# Minibinder design against an HTH LysR-type domain-containing protein

The site on this HTH LysR-type domain-containing protein posed a problem of mixed chemistry: a binder had to cover a proline-rich loop and hydrophobic side chains while accommodating nearby arginines, glutamates and asparagines. All structures and binding effects here are computed estimates that only experiments could confirm.

Target: MTERVLVDSALRYFLAVVRYGSINKASVQLHVAPSAVSRQIARLEAELGSQLFERTKTGMRLSASGELLADHARKARLEALRVVNEITGLEGIQKGMVRIASIEGLATYFLPQLISRFRERYSGIHFELIACSNSNVTRRVQEGVADIGLTLTPPPMRGIRVEKRIMAPVHAVMSIDHPLASKRQVTLAQLAGYPLGLPQENTNLRNLFDIACSRQGLLIEPVLVSNYVNALIAFSASGGGVTLFGELSVRHHSYRERLAVLPVKDREMSSRTIEVQTLAGRTLPKGVAAFLEMLCQELD

Starting binder: SEDDKLYDFLKELIIYAQEIAKKNKEEAEYLYYLIKEIAKKLPEEQETQVRLWVLEQLNQLKNDDDDDDYYFED

Predicted structure:
Amino acid sequence: MTERVLVDSALRYFLAVVRYGSINKASVQLHVAPSAVSRQIARLEAELGSQLFERTKTGMRLSASGELLADHARKARLEALRVVNEITGLEGIQKGMVRIASIEGLATYFLPQLISRFRERYSGIHFELIACSNSNVTRRVQEGVADIGLTLTPPPMRGIRVEKRIMAPVHAVMSIDHPLASKRQVTLAQLAGYPLGLPQENTNLRNLFDIACSRQGLLIEPVLVSNYVNALIAFSASGGGVTLFGELSVRHHSYRERLAVLPVKDREMSSRTIEVQTLAGRTLPKGVAAFLEMLCQELD
Amino acid sequence: SEDDKLYDFLKELIIYAQEIAKKNKEEAEYLYYLIKEIAKKLPEEQETQVRLWVLEQLNQLKNDDDDDDYYFED
């Protein structure tokens, strides 16, 4: 809202089309007629002497000129937000918004507890926390709609600064009464003898599990598949079987005292990392920078 | 090392494939499968990481919808 007075509406409309993929979808999000969006795009193209979008078999995509303008427009919007925050701070008001995109495992207990502690000191800072897929975290940071991303090592992408990288090995999670609970560590081969709950296919952990099992010739069919972290943890806490998670994702869980959380020895499972990401080349608002500092310290 | 150089090259090729995907999804898909095949020459840990990236990128090519919320992660 506040940055609207500092950024041309044509650029805002253009960025909405870029983000949502069509004039119609952008117009819904902007609460304007599709013709208003179309006129603003046409105006930009006329002023620049170049088309910003190209038609393809699958719809609209950015031209080379469109890519340059999108990069500029994202940075202009973020800079406007920063200036508004600095003006507010001159009057002694600690107001602002920190937008976090994260994988679900970190968004369930770790991040909310850290946000709560941060706001004890900075009660005027508001938060948006969105859980999404691994690569969508990075895309939201790249597009400037998230200030901070927490993700498992994603595919390489341009324009991303990695502020912190830590080891995030996969652990086996089970009831304290589980037959394997007394062990110091487990292997995937040992898990084959017990009921297993797993995340859906095409997630980082599931893909990693499938690669590791394939290399060892292990055929393990899960008895529960879920897209919901707490369902898998509750299944394990109730004695239904074993599930797999990063240790940090379960460390502060309300069920933690009912769980055994053991390293998985298999090499593939021990090599994952978490990245804390921001948009490269951006001067962060003071509130974002302050939270980022606390986050990186907590991950030490 | 020669492995580290190949690994870095494949990272750049993934970035390139992402740009190709904006124009031609079929060509990008071909590049991702080629990257996966070349990655077999890497040490196991590096190959695993490249395979994870390729699987993630291939999944994104198949999902034109904005329902990424169905792929929650830990």

The 74-residue binder met the target through its first and third helices and an acidic tail. Each step mutated the baseline, the best design so far. Residues numbered above 100 are the target's; the others named are the binder's unless stated.

Step 1. Glutamate went in place of Ile15, which lay against Pro156 and Arg158, and histidine in place of Asp68, which hydrogen-bonded to Asn136. Predicted binding dropped, and the baseline stood. Glu15 kept Pro156 and formed a salt bridge with Arg158, but His68 found no lasting partner, and Glu73 lost its bond to the Asn134 backbone. The new bridge apparently could not repay the losses.

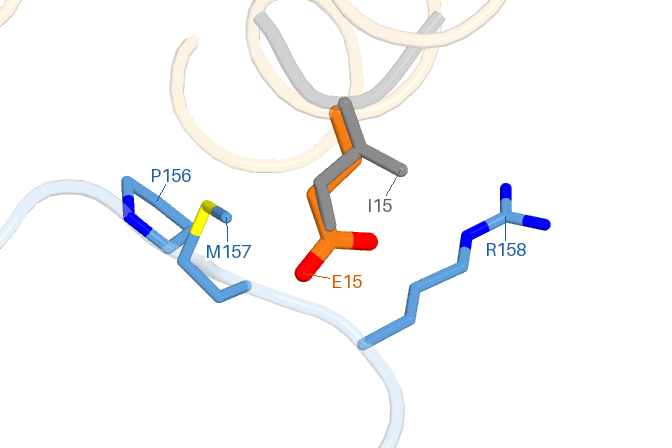
Glutamate (orange) in place of Ile15 (gray), with target Pro156, Met157 and Arg158 (blue). Here and below, any dashes link polar atoms that lie close in one sampled model; the text follows the consensus of the predictions, so the two can differ.

Step 2. Methionine was put in place of Trp53, which covered Pro154 to Pro156 and hydrogen-bonded to the Thr153 and Pro154 backbone, and asparagine in place of Asp65, which had no steady contact. Modelled binding went up, and this became the baseline. Met53 touched only Pro155 and Asn65 remained free, while Gln18 gained Met157 and Thr48 gained Glu268. A slimmer, flexible side chain may have let the helices settle, though neither mutation was tested alone.

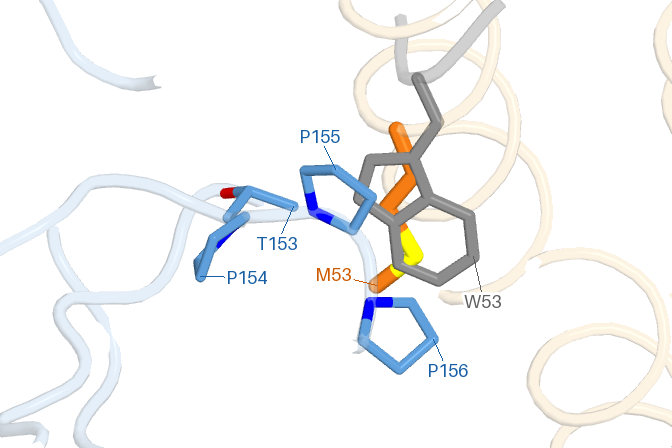
Methionine in place of Trp53, beside target Thr153 to Pro156.

Step 3. This step tried arginine in place of Gln60, a hydrogen-bond partner of Ser135, and leucine in place of Phe72, which rested on Asn227. The pair preserved predicted binding and was not kept. Arg60 still touched Ser135 but lost the bond and approached the like charge of Arg139; Leu72 only grazed the target. Neither original contact seemed decisive.

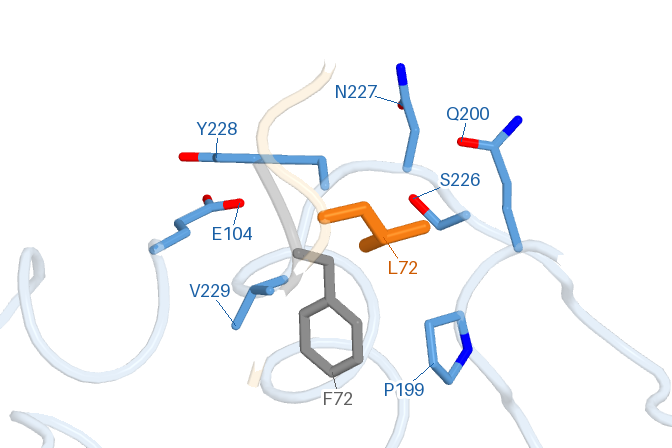
Leucine in place of Phe72, with target Glu104, Pro199 and Ser226 to Val229.

Step 4. Tyrosine went in place of both Lys11, which touched Pro156 near Arg165, and Thr48, which hydrogen-bonded to Arg215 and lay against Glu268 and Ser271. Relative to the baseline, this variant was predicted to bind far worse and was discarded. It could not be placed reliably on the target. A large ring may not fit the small threonine's space, but either tyrosine could have been responsible.

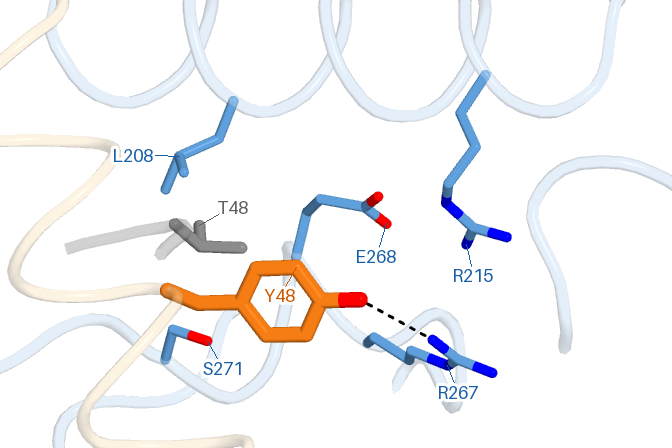
Tyrosine in place of Thr48, with target Leu208, Arg215, Glu268 and Ser271.

Step 5. The mutations were phenylalanine in place of Gln57, which sat on Pro155, and asparagine in place of Asp68, now only brushing Ser133. Computed affinity diminished, so the baseline stayed. Phe57 added contact with Met157 as Gln18 lost it, suggesting competition for that surface. Asn68 stayed peripheral, although removing this aspartate had also accompanied the decline in step 1.

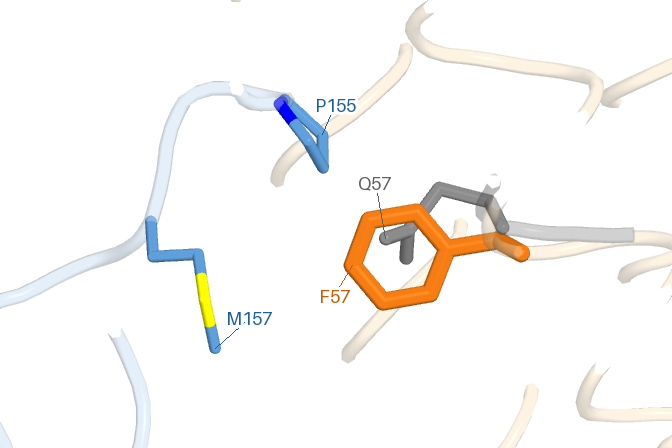
Phenylalanine in place of Gln57, beside target Pro155 and Met157.

Step 6. Isoleucine was tried in place of Glu56, which hydrogen-bonded to Asn134 and touched Ser135 and Pro155, with valine in place of the unengaged Asp67. Interaction with the target was disfavoured in the model, and both were dropped. Ile56 reached only Pro155, Val67 held nothing, and Thr48, Leu55 and Gln60 each lost a contact. Isoleucine, branched close to the backbone, perhaps had the wrong shape to span this surface.

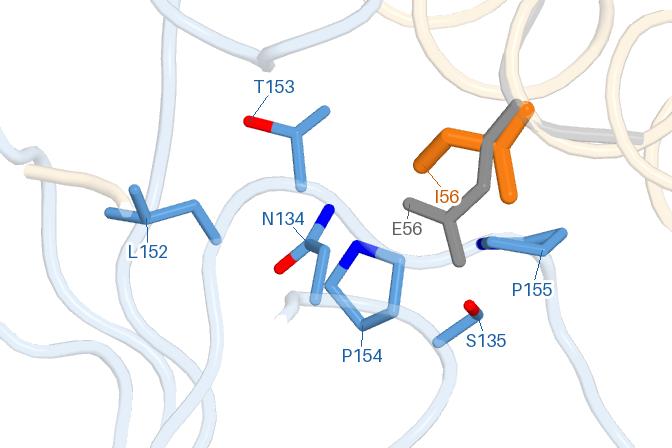
Isoleucine in place of Glu56, with target Asn134, Ser135 and Pro155.

Step 7. Methionine went in place of Gln18, which bonded to the Pro156 backbone and touched Met157, and in place of Asp74, which lay against Gly105 and Phe245 and bonded to Gly246, Ser249 and Arg272. Predicted binding fell, leaving the baseline unchanged. Met74 retained only Phe245 and a backbone bond with Gly246. Met18 kept Met157 but lost the hydrogen bond, and Ile14 came off Pro156. A looser hold on the proline loop may have contributed.

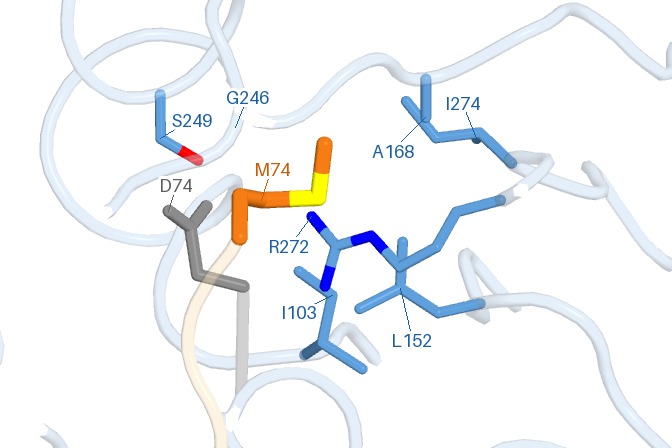
Methionine in place of Asp74, with target Gly246, Ser249 and Arg272.

Step 8. Glutamate was put in place of Asp66, which paired with Arg139 and bonded through its backbone to Asn136, and asparagine in place of Tyr71, which had no stable contact. Modelled binding stayed flat, and neither was adopted. Glu66 lost both interactions, while Asn71 skimmed Cys132, Ser133 and Gln200. The salt bridge was probably worth little on a loop that may be mobile.

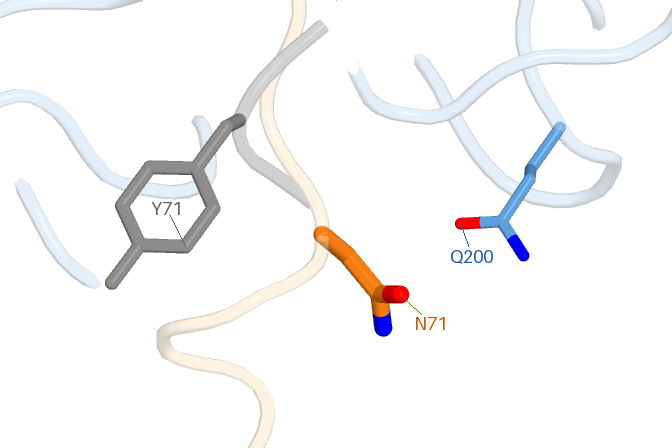
Asparagine in place of Tyr71 near target Gln200, with the old binder overlaid on the new pose.

Step 9. This step put arginine in place of Glu44, which bridged to Arg215 but sat near the like-charged Glu268, and alanine in place of Asn59, which touched Asn202. The mutations preserved computed binding, and the baseline stood. Arg44 paired with Glu268 but lay close to Arg215 and Arg267, plausibly trading one repulsion for another. Glu45 gained a bridge to Arg267, and Ala59 lost contact.

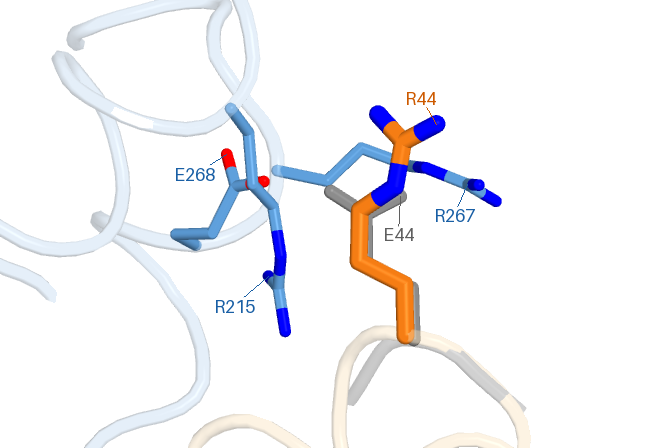
Arginine in place of Glu44, among target Arg215, Arg267 and Glu268.

Step 10. Aspartate went in place of Glu19, the salt-bridge partner of Arg158, and isoleucine in place of Glu44, still between Arg215 and Glu268. The variant was predicted to bind better and became the baseline. Asp19 kept the bridge, and Ile44 lay against Arg267 and Glu268. Ile15 regained Arg158, Glu45 paired with Arg267, and Gln49 reached Ser271. An uncharged residue may suit position 44 because either charge meets repulsion there, but Asp19 could share the credit.

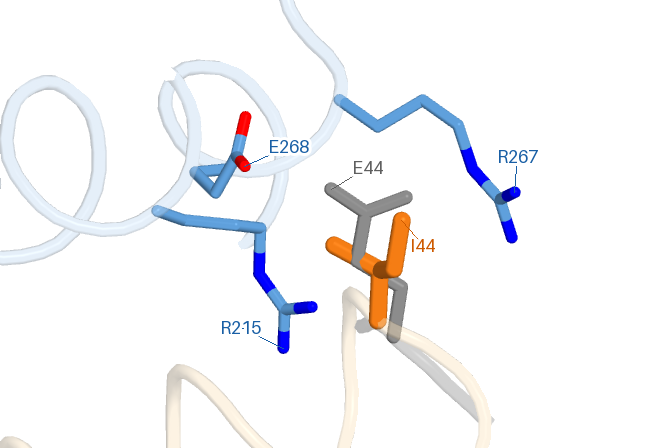
Isoleucine in place of Glu44, among target Arg215, Arg267 and Glu268.

Step 11. The mutations were tyrosine in place of Asn59, which hydrogen-bonded to Asn202, and asparagine in place of Asp66, now barely reaching Arg139. Predicted affinity was retained, with no change of baseline. Tyr59 touched Asn202 without the bond, and Asn66 remained marginal. With steps 8 and 9, this suggested that both positions were permissive.

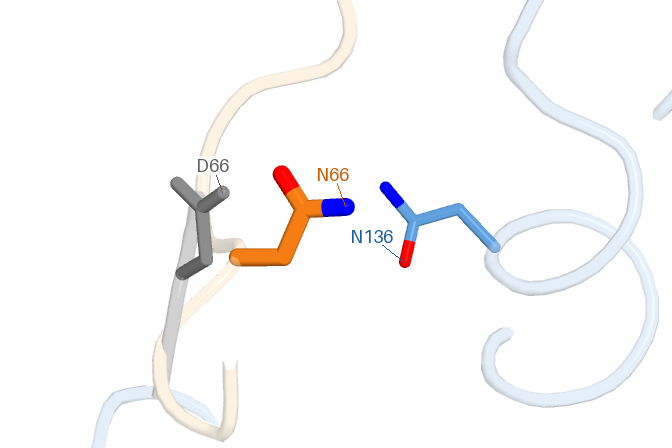
Asparagine in place of Asp66, near target Asn136.

Step 12. Leucine was tried in place of Tyr71, which grazed Glu104, Cys132 and Ser133, and isoleucine in place of Asp74, whose contacts now included a salt bridge with Arg272. Interaction was unaffected in the model, and neither was kept. Leu71 met Gln200, Asn202 and Thr203. Ile74 nestled against Pro199, Leu205, Val229 and Phe245, keeping its backbone bond to Arg272. Hydrophobic packing may have offset the lost polar interactions.

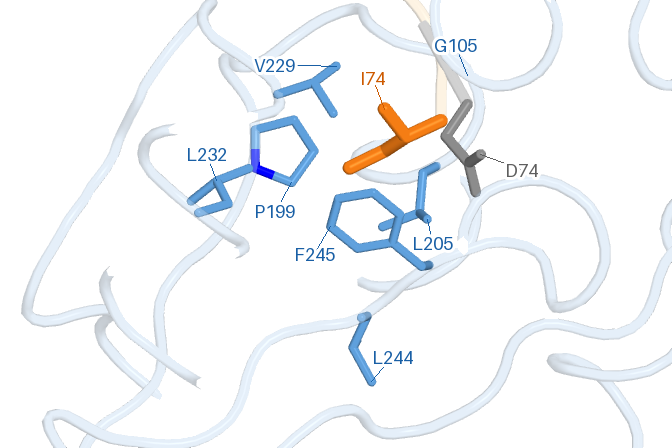
Isoleucine in place of Asp74, with target Pro199, Leu205, Val229 and Phe245.

Step 13. Leucine went in place of Arg51, which lay on Ile211 near the like-charged Arg215, with isoleucine again in place of Asp74. Predicted binding stayed level, and the baseline remained. Leu51 kept Ile211, and Ile74 found Leu205, Val229 and Phe245. Removing the repulsion brought no evident benefit, suggesting that it was mild.

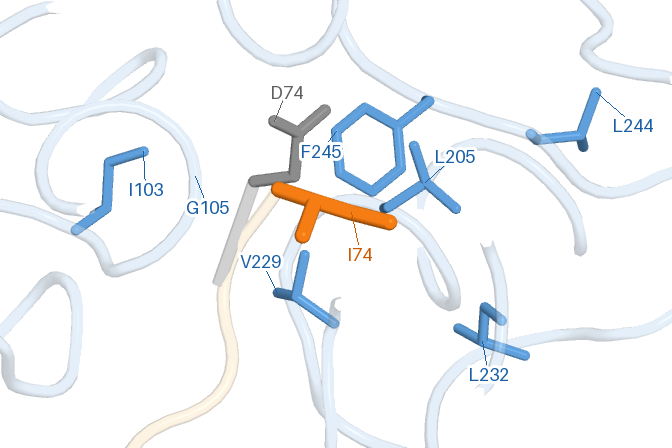
Isoleucine in place of Asp74, with target Leu205, Val229 and Phe245.

Step 14. Tyrosine in place of Lys23, which had no lasting contact, accompanied isoleucine in place of Asp74. Computed binding stayed flat, and the pair was set aside. Tyr23 merely brushed the target's Arg61, making this the clearest view of Ile74: its hydrophobic contacts seemed worth about as much as the aspartate's polar ones.

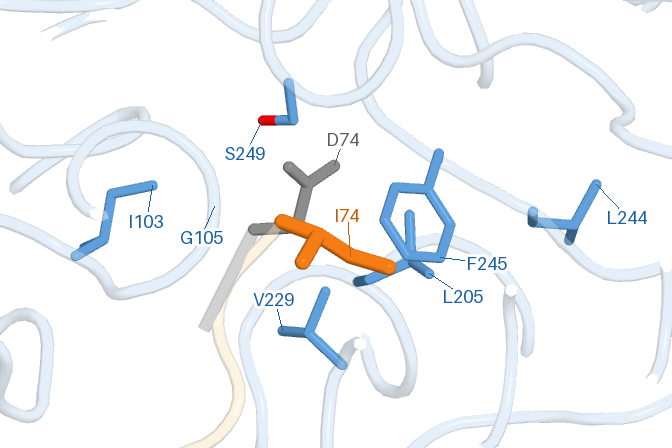
Isoleucine in place of Asp74, with target Gly105, Leu205, Val229, Phe245 and Ser249.

Step 15. Leucine was put in place of Glu56, still bonded to Asn134, and threonine in place of Tyr70, which rested on Asn227. The pair preserved modelled binding and was not carried forward. Thr70 lost contact, but Leu56 touched Asn134, Ser135 and Pro155. Comparison with isoleucine in step 6 hinted that reach mattered more than the hydrogen bond, although the baselines and accompanying mutations differed.

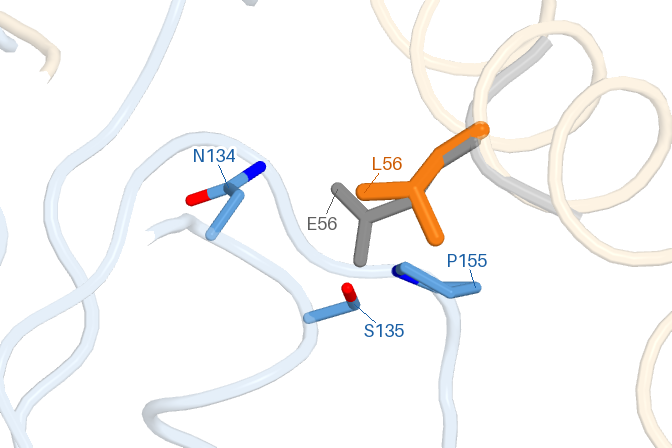
Leucine in place of Glu56, with target Asn134, Ser135 and Pro155.

Step 16. Glutamine went in place of Asp64, which grazed the target's Thr58, and tyrosine in place of Glu73, which touched Ile103, Ser133 and Thr203 and hydrogen-bonded to the Glu104, Gly105, Asn134 and Asn204 backbone. The variant was predicted to bind about the same, and the baseline stood. Neither new residue held a contact, and Phe72 lost Pro199, Asn227 and Val229. The contacts did not explain why so much loss was tolerated.

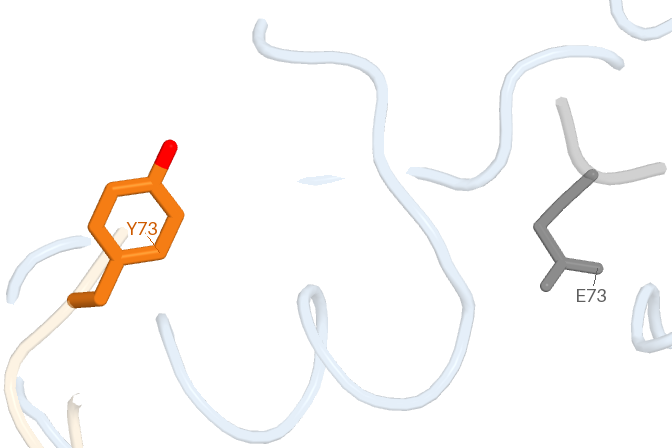
Tyrosine in place of Glu73, with the old binder overlaid on the new pose and no target residue close enough to draw.

The best design came from step 10 and carried Asp19, Ile44, Met53 and Asn65. It was predicted to bind far better than the starting binder, with a confidently modelled interface.

Final binder: SEDDKLYDFLKELIIYAQDIAKKNKEEAEYLYYLIKEIAKKLPIEQETQVRLMVLEQLNQLKNDNDDDDYYFED

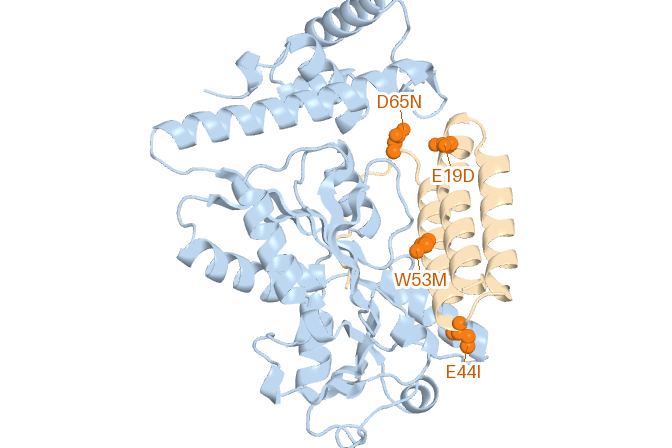
The final complex, with the target pale blue, the binder pale orange and the side chains that differ from the start as orange spheres.

The predictions favoured an interface carried by the two helices, though paired mutations left individual preferences tentative. Around Pro155 to Arg158, they favoured isoleucines at 14 and 15, glutamines at 18 and 57, an acid at 19 and flexible methionine at 53. Leu52 and Leu55 covered Asn207 and Ile211 and were never varied. Near Arg215, Arg267 and Glu268, the preferred arrangement was an uncharged residue at 44, acids at 45 and 47, and a small residue at 48. Position 56 appeared to need a side chain reaching Asn134 and Ser135. Much of the tail was permissive, with aspartate or isoleucine serving at 74. The changes to avoid, as far as the models showed, were paired tyrosines at 11 and 48, phenylalanine at 57, isoleucine at 56, glutamate at 15, methionines at 18 and 74 together, and possibly loss of Asp68.